# Minibinder variants against a Euplotes harpa AP2/ERF domain-containing protein

Target sequence: MSKYDFSGKATALLDVLLSFGNKTVVEGKAKSASRARSASQSRSQFIGVSKNGDKWQALITVNKRKTYIGSYSCEQHAAVAFDFYSIVLHYFTATTNFSYAKQDVIDMIANFKNNGDELRPEELHF

Starting binder, 77 residues: QYNLGSIEGQQLYPTREHLERALEEAERRRKVTEDQRRRILAALGEADRALRNGTKDERARIANILVDYVYELRQNQ

Predicted starting complex, target first:
Amino acid sequence: MSKYDFSGKATALLDVLLSFGNKTVVEGKAKSASRARSASQSRSQFIGVSKNGDKWQALITVNKRKTYIGSYSCEQHAAVAFDFYSIVLHYFTATTNFSYAKQDVIDMIANFKNNGDELRPEELHF
Amino acid sequence: QYNLGSIEGQQLYPTREHLERALEEAERRRKVTEDQRRRILAALGEADRALRNGTKDERARIANILVDYVYELRQNQ
Repeated sequence: MSKYDFSGKATALLDVLLSFGNKTVVEGKAKSASRARSASQSRSQFIGVSKNGDKWQALITVNKRKTYIGSYSCEQHAAVAFDFYSIVLHYFTATTNFSYAKQDVIDMIANFKNNGDELRPEELHF
Repeated sequence: QYNLGSIEGQQLYPTREHLERALEEAERRRKVTEDQRRRILAALGEADRALRNGTKDERARIANILVDYVYELRQNQ
């Protein structure tokens, strides 16, 4: 587990988001031609995601060290998990796999906090 | 397919007014030390030039500073 205070930072981000208008979004980085290059069996098309056996792992760099986020049965859930932790680390300058509206980010933060500071992407319905 | 992109074309970076409102709200209910206030005013002073000519990336960086300021204020309680 990282020394980074994900819980406290997520709460601060939530506080700021609630002060903004309805149309604030976090813009995702589209995977285009580079996805074709990452389509090998052992690699994911998503940033921070790699296959490990029958599961998909998500990792993110925190303070220059790769940090394990979790393992997921669904590739897309690993990608959403990466995106959440990227958003809590880098806020409005985060690099993400998908695009999120303000409400989507609020829902992810609520999920994270409701599950003891652990994102459960399978519970999210965007 | 996972349904993540349901809100299309909604890239909205904070405006100067959003940032000012968020700062006011953050400080309204929390103690602010003199050092914290000085640091945020210095950071916002540097950012003010960017807001006048600002790209979305510049406004996003200013918003990031505000989030960390709010985080710091929350530690004061």

The site includes a target helix bearing Lys9, Ala12, Leu13, Asp15 and Val16, and a neighbouring loop bearing Tyr91, Phe92 and Thr93. Binder helix 3 starts out lying across both, while helix 1 meets target Phe20 and Thr24.

No experiment stands behind these structures or binding outcomes; all are computed predictions. Each variant is compared with its parent, the best design so far, and mutations carry forward only when the variant improves on it.

## 1. Positions 10 and 68

With serine in place of both Gln10 and Asp68, predicted affinity turns out lower. In helix 3, Asp68 forms a salt bridge with target Lys9 and a hydrogen bond to target Tyr91, whereas Ser68 only grazes the tyrosine. In helix 1, Gln10 has just a faint touch on target Lys23 and Val25 to lose. The pose shifts, and position 68 is the likelier cause, though it is not isolated.

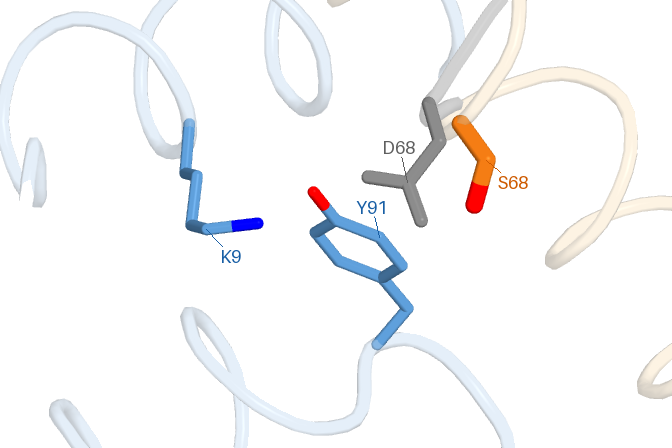
Serine in place of Asp68 beside target Lys9 and Tyr91, with the old side chain gray, the new one orange and target residues blue. Throughout, dashed lines are the polar contacts of just the one model drawn; a bond that most other predictions lack is treated as absent in the text.

## 2. Position 7

Arginine in place of Ile7 in the binder is expected to leave affinity about the same. Neither side chain holds a lasting target contact from this spot in the N-terminal loop, which may be why the added charge matters little.

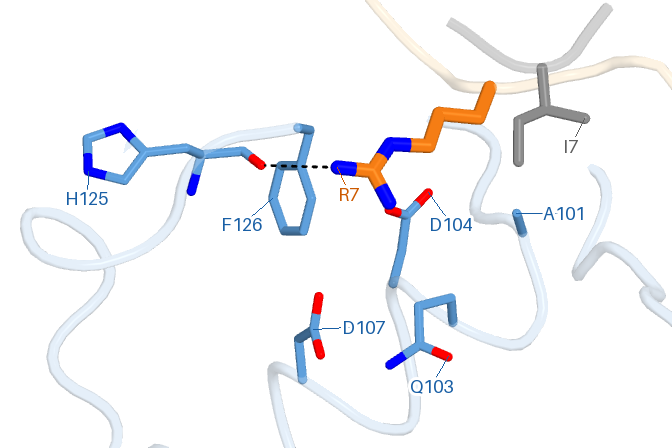
Arginine in place of Ile7, with target residues including Ala101, Asp104 and Asp107.

## 3. Positions 7 and 44

Substituting arginine in place of Ile7 and phenylalanine in place of Leu44 is roughly neutral for predicted affinity. Neither the loop position nor position 44 in helix 2 engages the target, before or after. Binder Tyr2 gains a hydrogen bond to the backbone of target Pro121, without evident benefit.

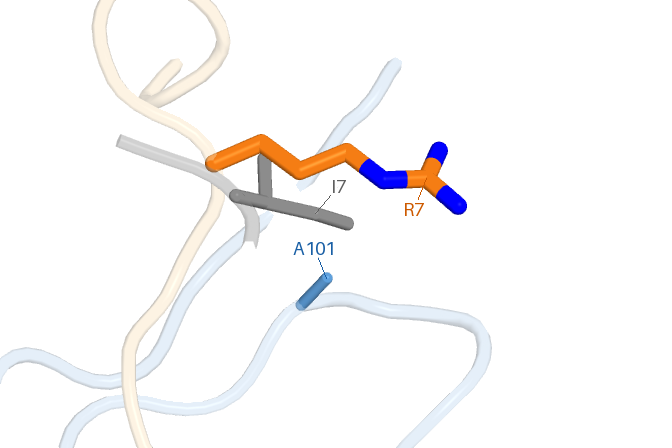
Arginine in place of Ile7, with target Ala101.

## 4. Positions 61 and 71

For the variant with methionine in place of Arg61 and arginine in place of Tyr71, modelled affinity decreases sharply. In the parent's helix 3, Arg61 only brushes target Thr93, while Tyr71 hydrogen-bonds to target Asp5 and lies over target Gly8, Lys9 and Ala12. The variant cannot be placed reliably, so its contacts are unknown. Losing a ring that covers small helix residues is a plausible cause, but the mutations are not separated.

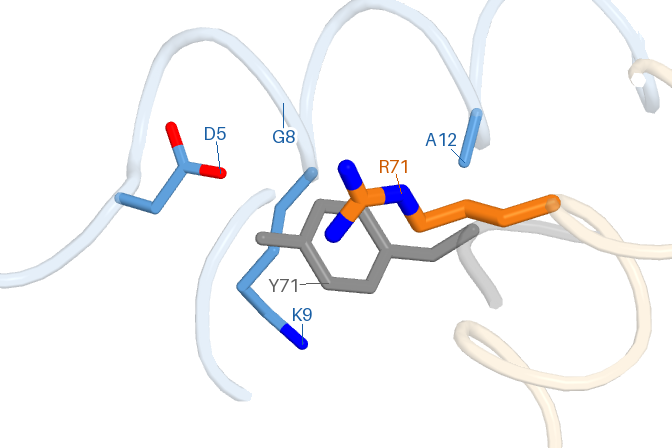
Arginine in place of Tyr71, with target Asp5, Gly8, Lys9 and Ala12.

## 5. Position 12

Note on tyrosine in place of Leu12: predicted binding goes up substantially. Leu12 in helix 1 rests against target Thr24, yet Tyr12 has no persistent partner, so its own contacts do not explain the gain.

The binder settles differently. Its Gln10 meets target Lys23, and its Gln11 meets target Phe20 and hydrogen-bonds to the backbone of target Val25. The salt bridges from binder Arg30 and Lys56 to target Asp15 and Glu27 disappear. The benefit may come from this rearrangement, and the variant becomes the parent.

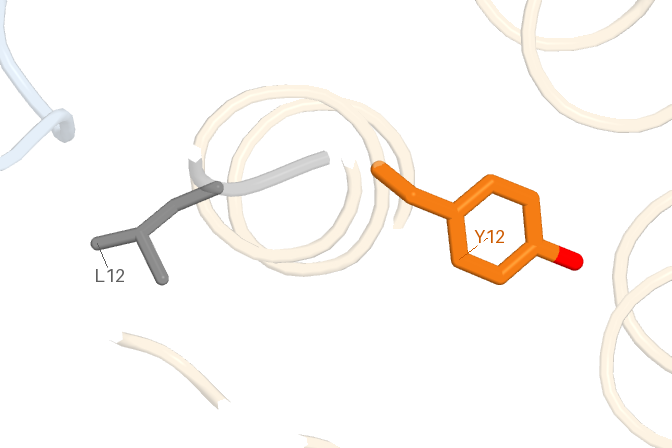
Tyrosine in place of Leu12, with the old binder overlaid on the new pose and no target residue near enough to draw.

## 6. Position 60

With valine in place of Ala60, computed affinity turns out essentially unchanged. Alanine in helix 3 only skims target Thr93, while valine sits against target Phe92 and Thr93. The extra nonpolar contact brings no clear advantage, and alanine stays.

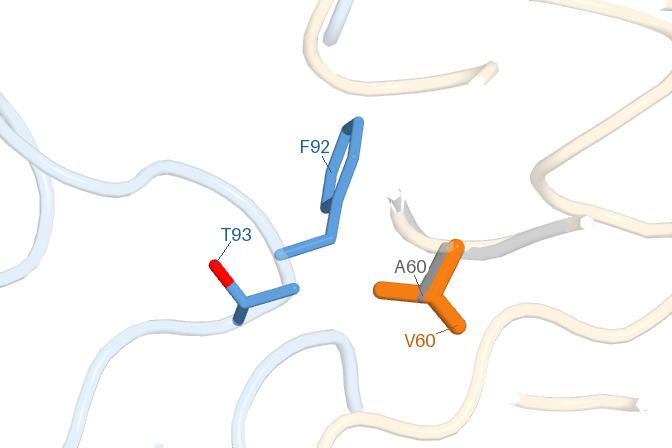
Valine in place of Ala60, with target Phe92 and Thr93.

## 7. Position 67

Isoleucine in place of Val67 is expected to leave affinity for the target intact. From helix 3, both occupy the hydrophobic patch formed by target Ala12, Leu13, Val16, Tyr91 and Phe92. The extra carbon seems tolerated, although some contacts lapse, including binder Val70 with target Val16.

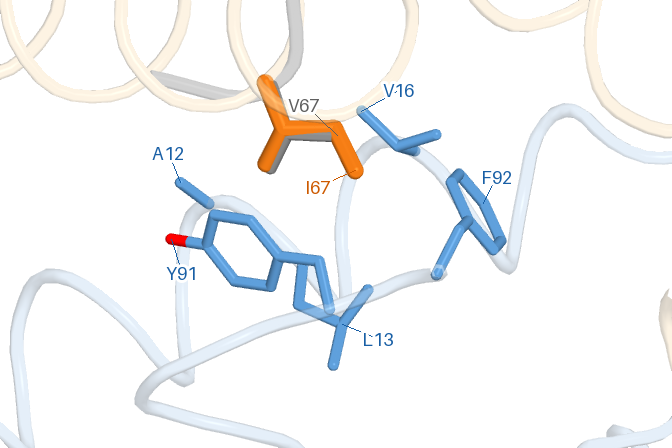
Isoleucine in place of Val67, with target Ala12, Leu13, Val16, Tyr91 and Phe92.

## 8. Positions 7 and 11

Substituting arginine in place of Ile7 and isoleucine in place of Gln11 greatly reduces predicted affinity. In this parent, Ile7 lies against target Thr24, Val25 and Glu27. Arg7 instead reaches target Ala101 and pairs with target Asp104 in a shifted pose. Ile11 touches target Val25 and Glu27, giving up glutamine's hydrogen bond and its contacts with target Phe20 and Phe92. The arginine tolerated earlier may matter now that Ile7 is engaged, but either mutation could contribute.

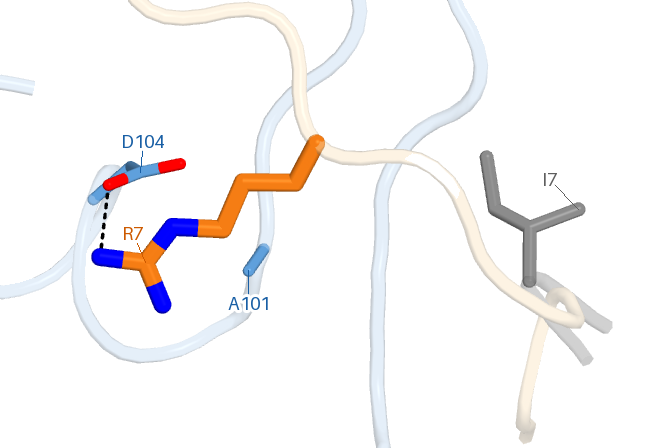
Arginine in place of Ile7 near target Ala101 and Asp104, with the old binder overlaid on the new pose.

## 9. Positions 7 and 61

For the variant with valine in place of Ile7 and tyrosine in place of Arg61, expected affinity decreases steeply. The shorter Val7 loses target Thr24, Val25 and Glu27, and binder Gln11 leaves target Phe20 and Phe92 as the pose moves. Position 61 merely grazes target Thr93 either way, which points tentatively to position 7.

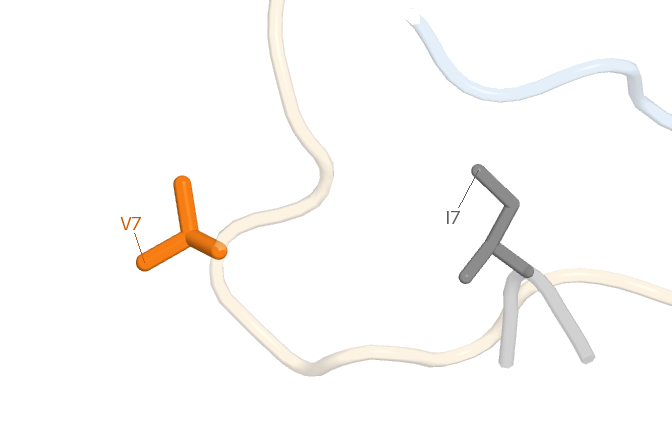
Valine in place of Ile7, with the old binder overlaid on the new pose and no target residue within drawing range.

## 10. Positions 61 and 68

Note on methionine in place of Arg61 and serine in place of Asp68: modelled binding goes down markedly. Met61 makes fuller contact with target Thr93, but Ser68 lacks the salt bridge to target Lys9 and the hydrogen bond to target Tyr91. The pose shifts and helix 1 loses contacts. The resemblance to variant 1 suggests that serine is a poor stand-in for the carboxylate.

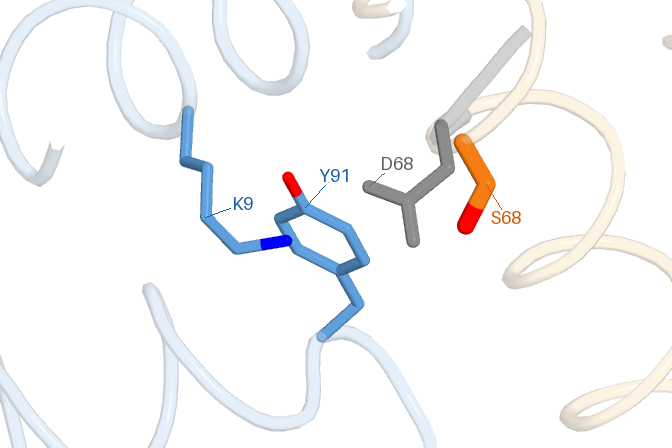
Serine in place of Asp68, with target Lys9 and Tyr91.

## 11. Positions 64 and 67

With tryptophan in place of Asn64 and leucine in place of Val67, predicted affinity turns out much lower. Asn64 in helix 3 hydrogen-bonds to target Thr93 and the backbone of target His90 and Phe92. Trp64 trades these for a bond to the backbone of target Leu89, leaning on target His90 and Tyr91. Leu67 keeps valine's partners, so the lost amide network is the likelier cause, though leucine's shape could also matter.

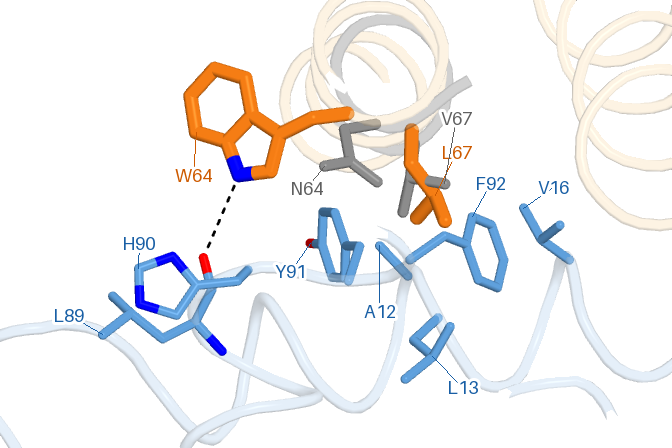
Tryptophan in place of Asn64 and leucine in place of Val67, with target Ala12, Leu13, Val16 and Leu89 through Phe92.

## 12. Positions 21 and 68

Aspartate in place of Arg21 with leucine in place of Asp68 is expected to lower affinity considerably. Position 21 in helix 1 loses only a glancing contact with target Ser19. Leu68 still rests on target Tyr91 but can neither hydrogen-bond to it nor pair with target Lys9, and the pose changes. Packing alone seems insufficient here, although Asp21 may share the cost.

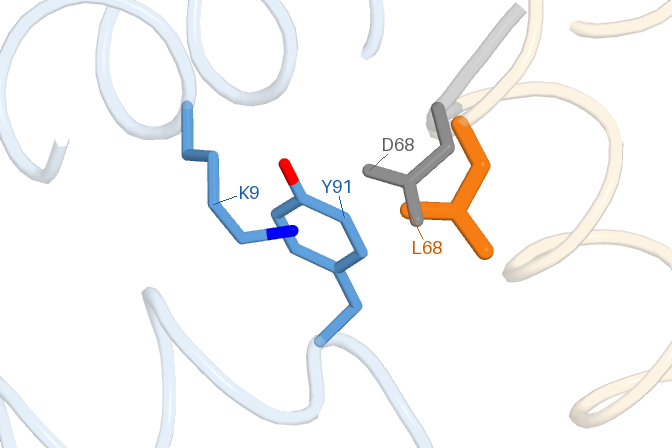
Leucine in place of Asp68, with target Lys9 and Tyr91.

## 13. Position 67

For the variant with alanine in place of Val67, computed affinity decreases greatly. Alanine retains target Tyr91 but loses target Ala12, Leu13, Val16 and Phe92. Binder Asp68 also loses its hydrogen bond to that tyrosine. A methyl group probably leaves the patch underfilled and its neighbours less well seated.

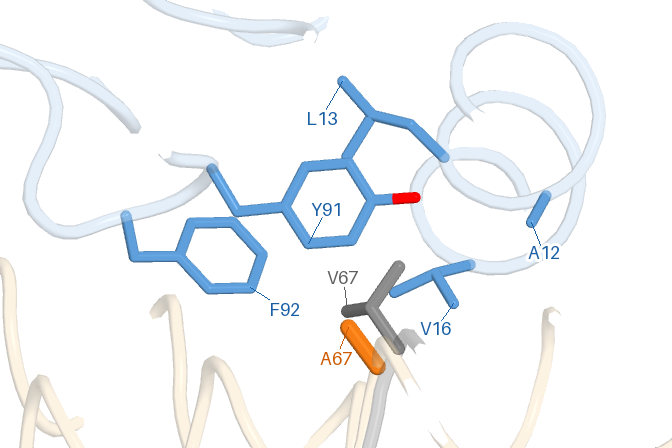
Alanine in place of Val67, with target Ala12, Leu13, Val16, Tyr91 and Phe92.

## 14. Position 67

Note on phenylalanine in place of Val67: predicted binding goes down. The ring keeps most of valine's partners, reaching target Lys9 while losing target Phe92. Binder Asp68 drops its hydrogen bond to target Tyr91, and binder Val70 leaves target Ala12. Alongside the isoleucine and alanine results, this suggests a space suited to a medium-sized side chain.

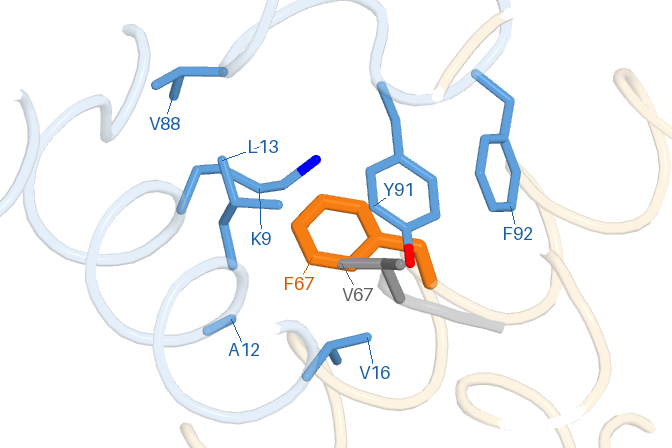
Phenylalanine in place of Val67, with target residues including Lys9, Leu13, Val16, Tyr91 and Phe92.

## 15. Position 7

With glutamate in place of Ile7, modelled affinity turns out far lower. Glu7 keeps none of isoleucine's contacts with target Thr24, Val25 and Glu27, and in the altered pose binder Gln11 loses its backbone partner, target Val25. This single mutation shows that position 7 matters in this parent, probably through nonpolar contact. Repulsion from target Glu27 may add to the loss.

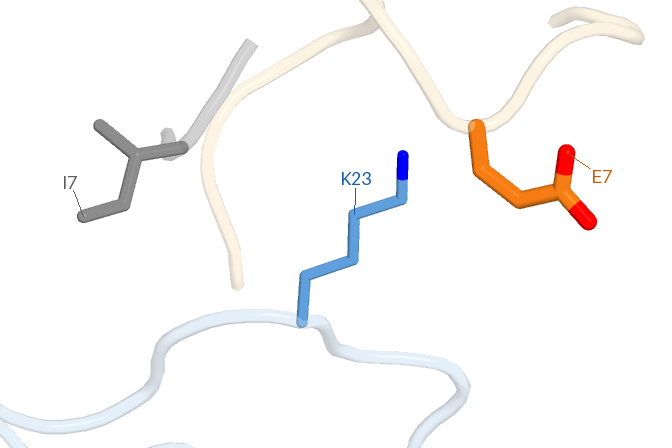
Glutamate in place of Ile7 near target Lys23, with the old binder overlaid on the new pose.

## 16. Position 68

Lysine in place of Asp68 is expected to lower affinity severely. The salt bridge to target Lys9 and the hydrogen bond to target Tyr91 vanish, and the binder moves. Lys68 hardly reaches the tyrosine and presumably repels the target's lysine. Position 68 is isolated here, and the result agrees with the variants carrying serine or leucine.

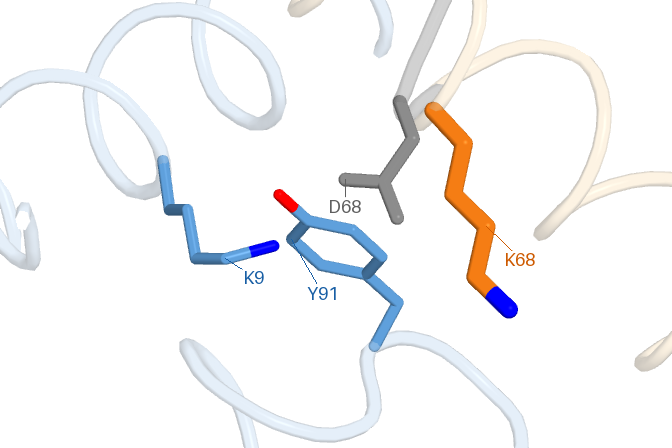
Lysine in place of Asp68, with target Lys9 and Tyr91.

## 17. Positions 11 and 14

Substituting isoleucine in place of Gln11 and aspartate in place of Pro14 enhances predicted affinity. Ile11 stays against target Phe20 but gives up target Phe92 and the hydrogen bond to target Val25. Also in helix 1, Asp14 keeps proline's contact with target Phe20, leaves target Ser19 and gains a hydrogen bond to target Thr24.

The pose shifts, bringing binder Leu4 and Ile7 onto target Phe92. Nonpolar cover for both target rings, together with the new polar link, may explain the gain. Neither mutation can be credited alone, particularly as Ile11 also appears in the much poorer variant 8. This variant becomes the parent.

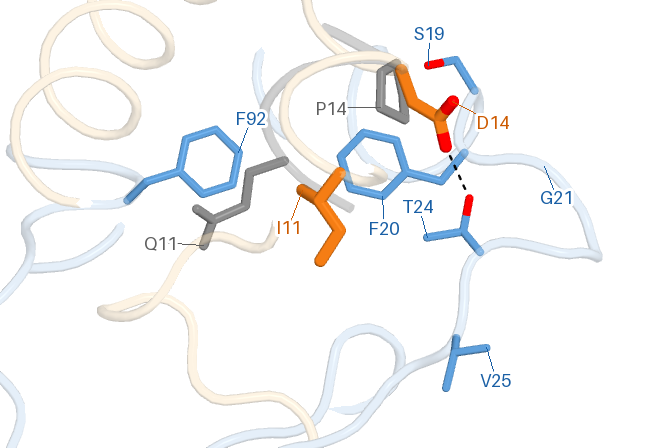
Isoleucine in place of Gln11 and aspartate in place of Pro14, with target residues including Ser19, Phe20, Thr24, Val25 and Phe92.

## 18. Positions 1 and 7

For the variant with histidine in place of Gln1 and tryptophan in place of Ile7, expected affinity is roughly maintained. Gln1 only skims target Gly28 and Ser99, Ile7 touches target Phe92, and neither replacement keeps a stable contact. Binder Leu4 also leaves that phenylalanine, but binder Tyr12 and Val67 take it up, which may compensate. The parent stays.

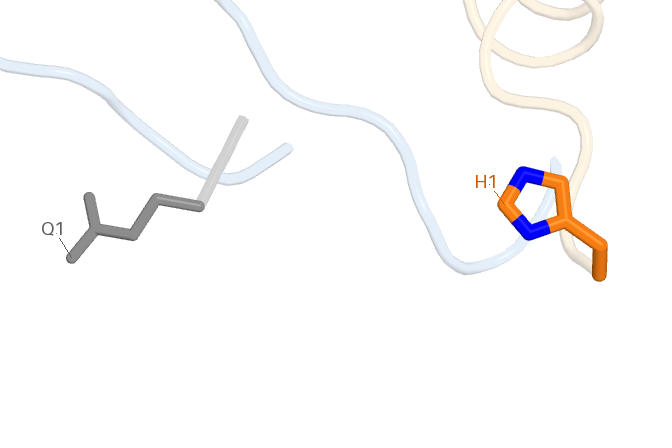
Histidine in place of Gln1, with the old binder overlaid on the new pose and no target residue close enough to show.

## Final design and what the target wants

The best design is variant 17, with isoleucine in place of Gln11, tyrosine in place of Leu12 and aspartate in place of Pro14. It is predicted to bind far better than the start, with a confidently modelled interface.

Final binder: QYNLGSIEGQIYYDTREHLERALEEAERRRKVTEDQRRRILAALGEADRALRNGTKDERARIANILVDYVYELRQNQ

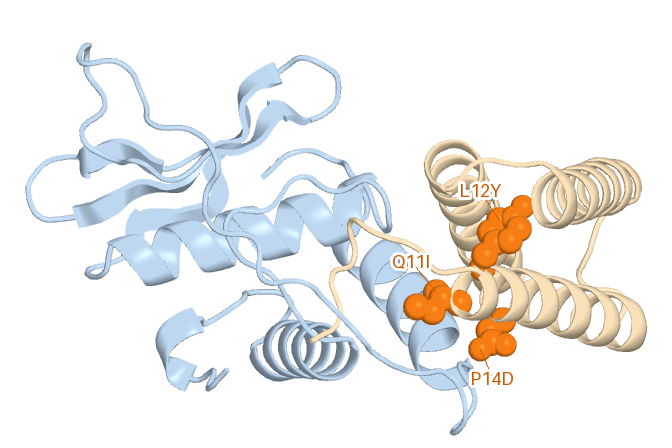
The whole final complex, with the target pale blue, the binder pale orange and side chains that differ from the start as orange spheres.

The predictions favor an interface built on binder helix 3. Position 67 needs valine or isoleucine for the patch around target Ala12, Val16 and Tyr91, and position 68 needs aspartate for target Lys9 and Tyr91. On the weaker evidence of paired mutations, they also favor keeping binder Asn64 against the target's His90 to Thr93 stretch and binder Tyr71 near target Asp5 and Gly8.

In helix 1, they favor Tyr12, apparently through its effect on the pose, and Ile11 together with Asp14 beside target Phe20 and Thr24. The binder's N-terminal loop extends the final interface through backbone hydrogen bonds with target Tyr100 and Ala101.

The predictions argue against alanine or phenylalanine at position 67, removing or reversing the charge at 68, and probably a bulky ring at 64. Binder position 7 is tolerant in some poses and sensitive in another, so its contacts need rechecking whenever the parent changes.